# Designing a minibinder against a TfoX N-terminal domain protein

The surface this binder covers is built from strands and loops. It offers aromatic rings, methionines and a proline to pack against, backbone groups available for hydrogen bonds, and several positively charged side chains. It belongs to a TfoX N-terminal domain-containing protein from Bacteroidota, and the sequence here may represent just one domain.

Target sequence: MTEQESLFNSIGEKLGEKSQMFGKPCYKVNKKAFACFFQNAMVFKLTDEAHKKALSLDGSQLFDPSGKGRAMKEWVQVPFDYKEQWKGFAEKALEYVGDR

The binder is a helical miniprotein of 93 residues that meets the target mainly through helix 3, helix 4 and the loop between them.

Starting binder sequence: HLSLVELLDELIEMFEEIVENDPDLSKRDKRRALRSYRKVVRKEKRIAKKNGGTLSKKDKDDLQAGAIIIQAKFVIDTNDEINKLFKKILSFN

Every structure and binding outcome here comes from prediction, and none from experiment. Each step makes one or two changes to the running best, initially the starting binder, and is judged against it.

## 1. F86L

Binder F86, in helix 4, rests against target F22. Leucine keeps the position hydrophobic but removes the ring. The predicted outcome of F86L is a large loss of binding to the target.

The variant cannot be placed reliably on the target, so its contacts are unknown. One possibility is that a smaller side chain, with nothing else altered to compensate, leaves target F22 poorly enclosed. The binder keeps F86.

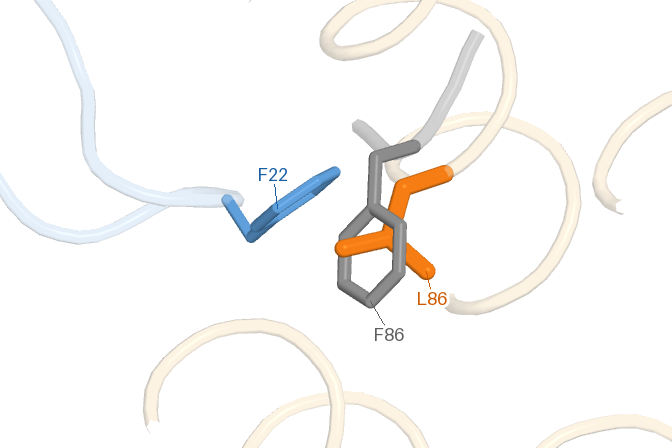
The F86L change beside target F22, with the old side chain in gray, the new one in orange and the target in blue. These views use one predicted model apiece and draw its polar contacts as dashes; the description keeps to bonds found in a majority of the models.

## 2. I68Y

Binder I68, in helix 3, lies against target M21, K24, F63 and P65. The I68Y form of the binder is predicted to grip the target far less tightly.

Again there is no trustworthy bound structure. A position with neighbors on several sides probably lacks room for a long, rigid ring with a polar tip. Isoleucine stays.

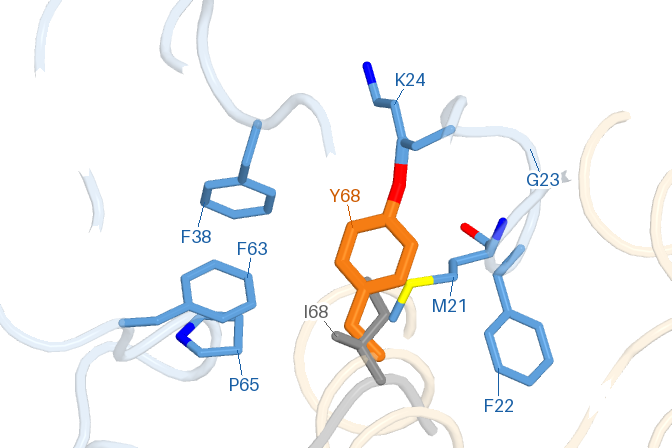
The I68Y change among target M21, F22, K24, F63 and P65.

## 3. T78Y

Binder T78, in the loop after helix 3, hydrogen-bonds to the backbone of target Q20 and touches F22, while its own backbone bonds to target K28. Computed binding strength for the T78Y variant seems lower than for the running best.

How this variant sits on the target is uncertain. Tyrosine holds its hydroxyl much farther out than threonine does, so it probably cannot make the same short-range bond. The change is dropped.

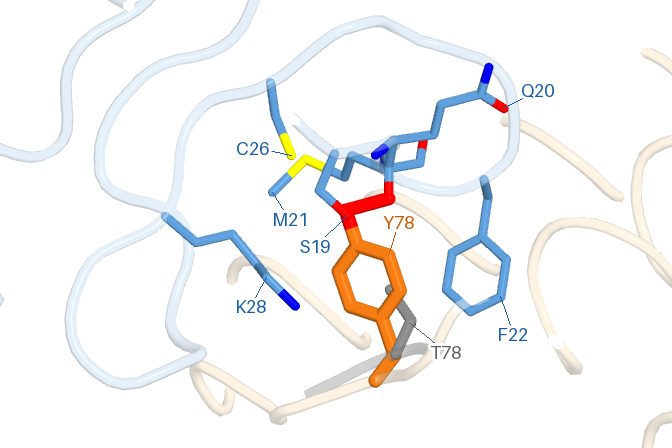
The T78Y change near target Q20, F22 and K28.

## 4. D77W

In the same loop, binder D77 forms a salt bridge with target K28 and leans on K31. In this binder, D77W is predicted to boost binding.

Tryptophan gives up the salt bridge and lies against target K31 and K32. Binder T78 gains a backbone-to-backbone hydrogen bond with target K31 and loses touch with F22. Lysine has a long hydrocarbon stem, and covering these stems with a broad ring may repay the lost charge pair. D77W becomes the running best.

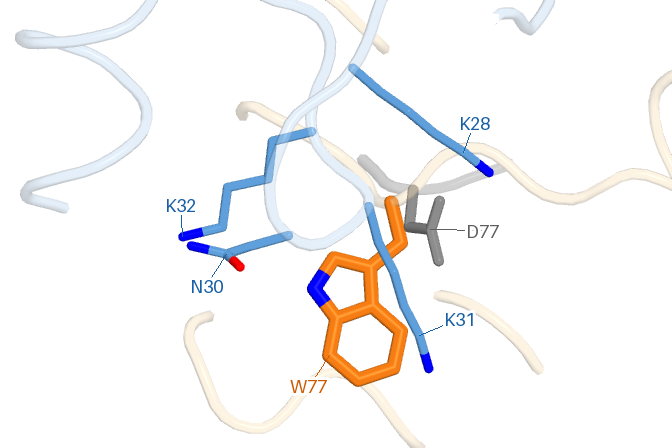
The D77W change with target K28, N30, K31 and K32.

## 5. V75E and W77D

Binder V75, also in this loop, contacts target K32 and K45. It becomes glutamate, while binder W77, against target K31 and K32, returns to aspartate. Per the model, binding after both changes moves sharply upward relative to the running best.

Binder E75 forms salt bridges with target K45 and R100, still touches K32, and bonds to that lysine through its backbone. Binder D77 recovers its bridge to target K28. This variant differs from the start only by V75E, so glutamate earns the credit for the gain over the start, probably by matching the positive charges around it. The new running best carries E75 and D77.

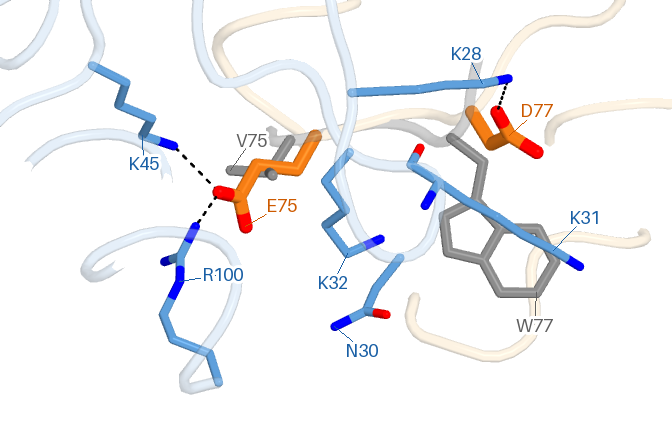
The V75E and W77D changes with target K28, K31, K32, K45 and R100.

## 6. A65I and E75Q

Binder A65, in helix 3, sits against target P65 and S66, while binder E75 pairs with target K45 and R100. This step enlarges the first and neutralizes the second. Taken together, A65I and E75Q appear in the model to disfavor binding.

Binder Q75 bonds to the backbone of target A33 but makes neither salt bridge. Binder I65 reaches target F38, and the bridge from binder D62 to target K68 disappears. Lost charge pairing is a plausible cause, though either change could be responsible. Neither is kept.

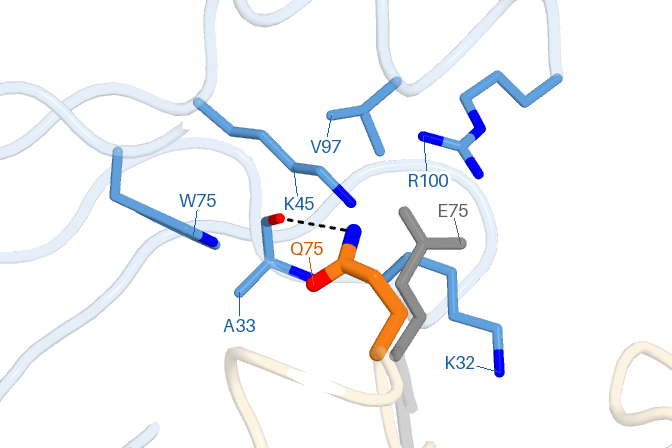
The E75Q change with target K32, A33, K45 and R100.

## 7. N83Y

Binder N83, in helix 4, hydrogen-bonds to the target backbone at Q20 and F22. The computed outcome of N83Y is a large loss of binding.

Tyrosine touches both target residues and keeps a bond to Q20, but loses the one to F22. Extra packing seems a poor substitute for a small amide that fits the backbone closely. Asparagine remains.

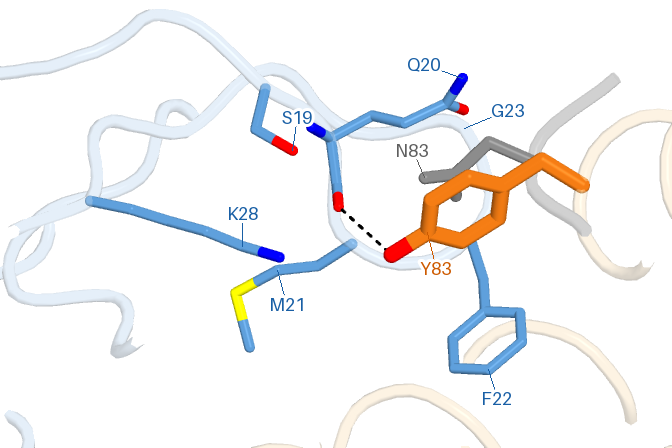
The N83Y change beside target Q20, M21 and F22.

## 8. Q64I and F86M

Binder Q64, in helix 3, bonds to the backbone of target F22 and lies along K24, while binder F86 also meets target F22. The form carrying Q64I and F86M is expected to grip the target much less tightly.

Methionine still contacts target F22. Isoleucine only grazes target F22 and K24, and its side chain cannot hydrogen-bond. That missing bond is a likely contributor, but the two effects cannot be separated. The running best stands.

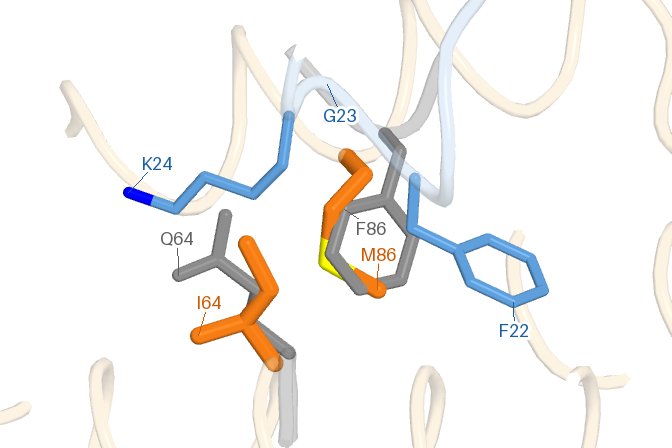
The Q64I and F86M changes around target F22, G23 and K24.

## 9. N83D

Binder N83, with its bonds to the backbone of target Q20 and F22, now becomes an acid of nearly the same shape. Predicted binding strength for the N83D variant seems far lower than for the running best.

Aspartate retains only the bond to target F22, and binder D77 loses its bridge to target K28. Unlike asparagine, a charged aspartate side chain cannot donate a hydrogen bond. Together with step 7, this suggests that both backbone bonds matter, and N83 stays.

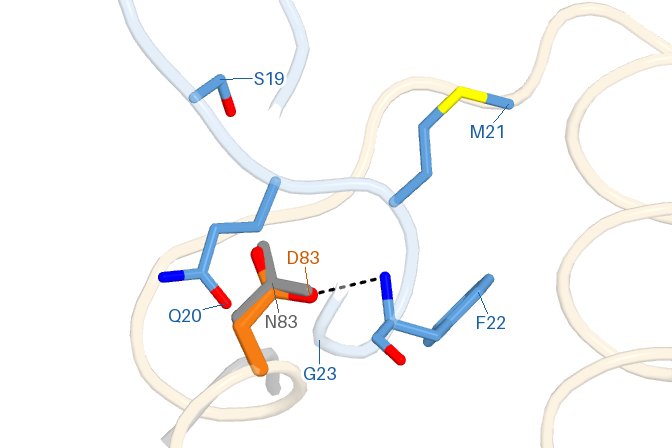
The N83D change beside target Q20, M21, F22 and G23.

## 10. Y37F

Binder Y37 reaches from helix 2 to target F22, and phenylalanine removes only its hydroxyl. In this binder, Y37F boosts modelled binding.

The ring still meets target F22. Elsewhere, binder E75 trades its backbone bond to target K32 for a salt bridge, while binder D24 loses its bridge to that lysine. The contacts do not clearly explain the gain, although a less polar ring may suit this hydrophobic spot. F37 joins E75 in the running best.

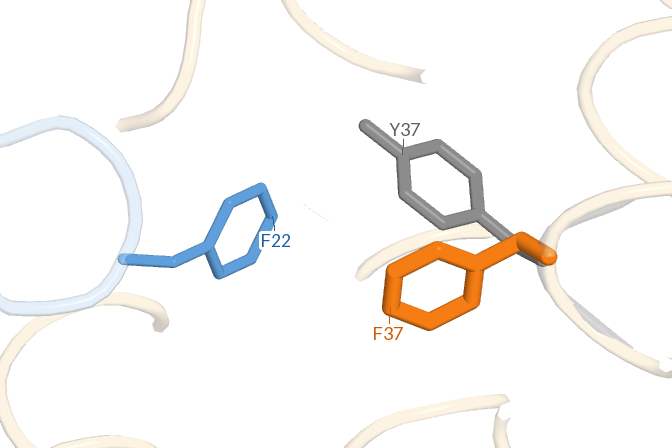
The Y37F change next to target F22.

## 11. A67L and F86V

Binder A67 in helix 3 and F86 in helix 4 both touch target F22. Here the first grows and the second shrinks. Per the model, binding after A67L and F86V moves neither appreciably up nor down.

Both new side chains contact target F22, and binder N83 and K87 pick up contacts with target G23. Given step 1, leucine may be filling space that valine vacates, although F37 is now present too. The pair is not carried forward.

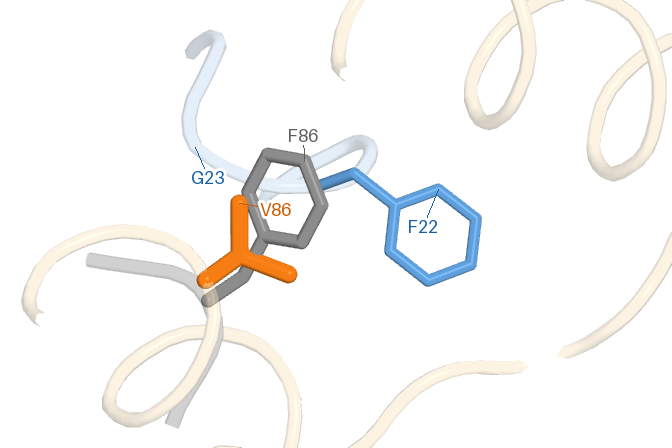
The F86V change with target F22 and G23.

## 12. Q64K and F86V

Binder F86, against target F22, again becomes valine. This time lysine also replaces binder Q64, which bonds to the backbone of target F22 and touches K24. As a pair, Q64K and F86V appear to disfavor predicted binding strongly.

Binder K64 loses the backbone bond and puts a positive charge beside target K24, while valine still touches F22. Repulsion and the missing bond are plausible causes, but valine also lacks the leucine that accompanied it in step 11. Both changes are dropped.

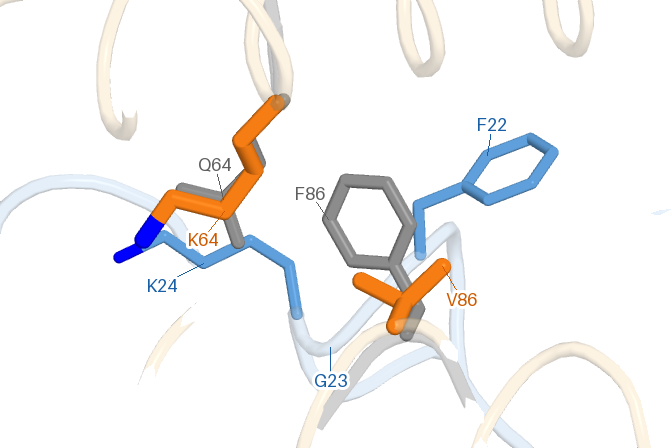
The Q64K and F86V changes around target F22, G23 and K24.

## 13. A65K

Binder A65, against target P65 and S66, now changes alone. The predicted outcome of A65K is a loss of binding to the target.

Lysine keeps only the contact with target P65. As in step 6, the bridge from binder D62 to target K68 disappears, which suggests that a larger side chain disturbs how this part of helix 3 sits. Alanine is retained.

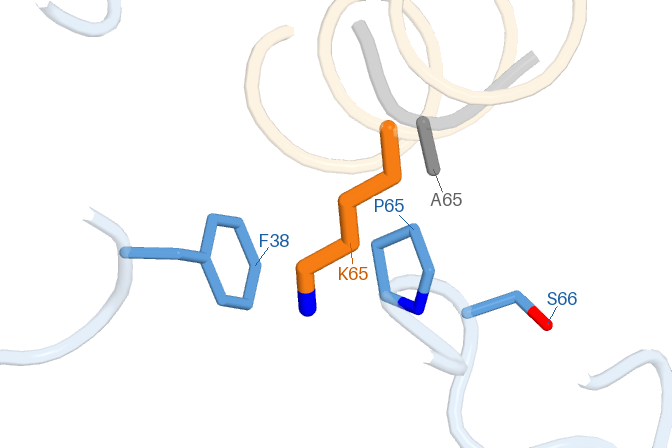
The A65K change near target F38, P65 and S66.

## 14. E75F and D77Y

Binder E75 pairs with target K32, K45 and R100, and binder D77 with target K28. Both acids become aromatic. The form carrying E75F and D77Y is computed to grip the target less tightly.

Binder F75 lies against target K32, K45, V97 and R100, and binder Y77 against target K31 and K32. This packing apparently fails to repay the lost salt bridges. Since a ring at binder position 77 helps in step 4, suspicion falls more on E75F, though it is not isolated here. Both acids stay.

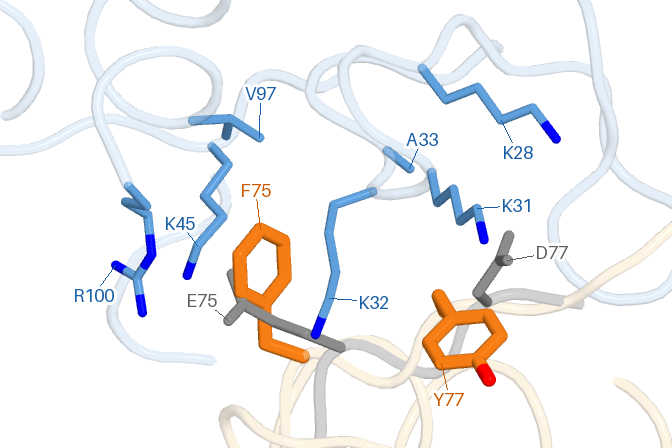
The E75F and D77Y changes with target K28, K31, K32, K45, V97 and R100.

## 15. A72M

Binder A72, in helix 3, touches target M72 and W75. Modelled binding strength for the A72M variant seems about level with the running best.

The new methionine additionally reaches target M21 and F63, but binder I68 loses contact with target F63. Packing may simply be redistributed between neighbors. The running best keeps alanine.

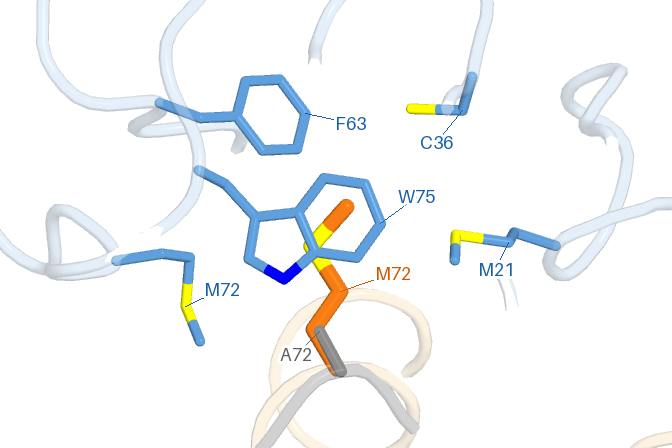
The A72M change among target M21, F63, M72 and W75.

## 16. E75Y

Binder E75, salt-bridged to target K32, K45 and R100, becomes tyrosine while binder D77 stays in place. In this binder, E75Y is predicted to reduce binding greatly.

Tyrosine touches the same target residues and hydrogen-bonds to K45, but forms no salt bridges. The likeliest reading is that this site rewards negative charge more than contact alone. Glutamate stays.

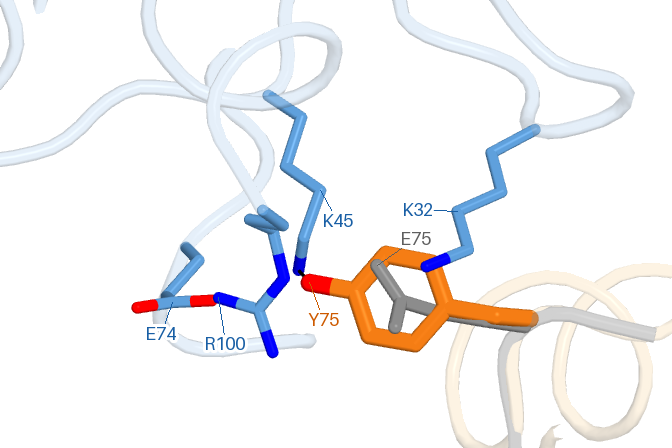
The E75Y change with target K32, K45 and R100.

## What this target wants from a binder

The best design overall is the one from step 10. It differs from the start by Y37F and V75E, and is predicted to bind far better, with a confidently modelled interface.

Final binder sequence: HLSLVELLDELIEMFEEIVENDPDLSKRDKRRALRSFRKVVRKEKRIAKKNGGTLSKKDKDDLQAGAIIIQAKFEIDTNDEINKLFKKILSFN

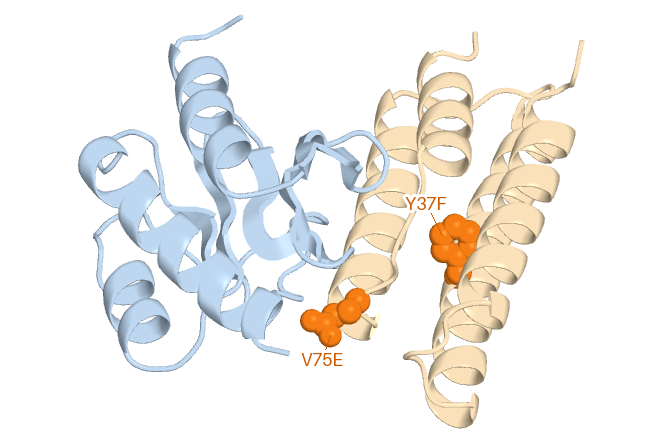
The whole final complex, with the target in pale blue, the binder in pale orange and the side chains that differ from the start as orange spheres.

The predictions favor a hydrophobic enclosure for target F22, lined by binder F15, F37, A67, I82 and F86. Phenylalanine is preferred to tyrosine at binder position 37. Replacing F86 is tolerated only in the variant that pairs valine with A67L. Nearby, binder position 68 favors isoleucine over tyrosine, position 65 does best as alanine, and position 72 accepts alanine or methionine.

They also favor polar side chains that fit the target backbone at Q20 and F22, namely binder Q64, T78 and N83. Avoid tyrosine at 78 or 83 and aspartate at 83. Replacing Q64 looks risky too, though that evidence comes only from paired changes.

Finally, the predictions favor glutamate at binder position 75, facing target K32, K45 and R100, over every neutral side chain tried there. Binder position 77 seems more permissive: aspartate pairs with target K28 in the best design, while tryptophan helps alongside V75 and is untested alongside E75.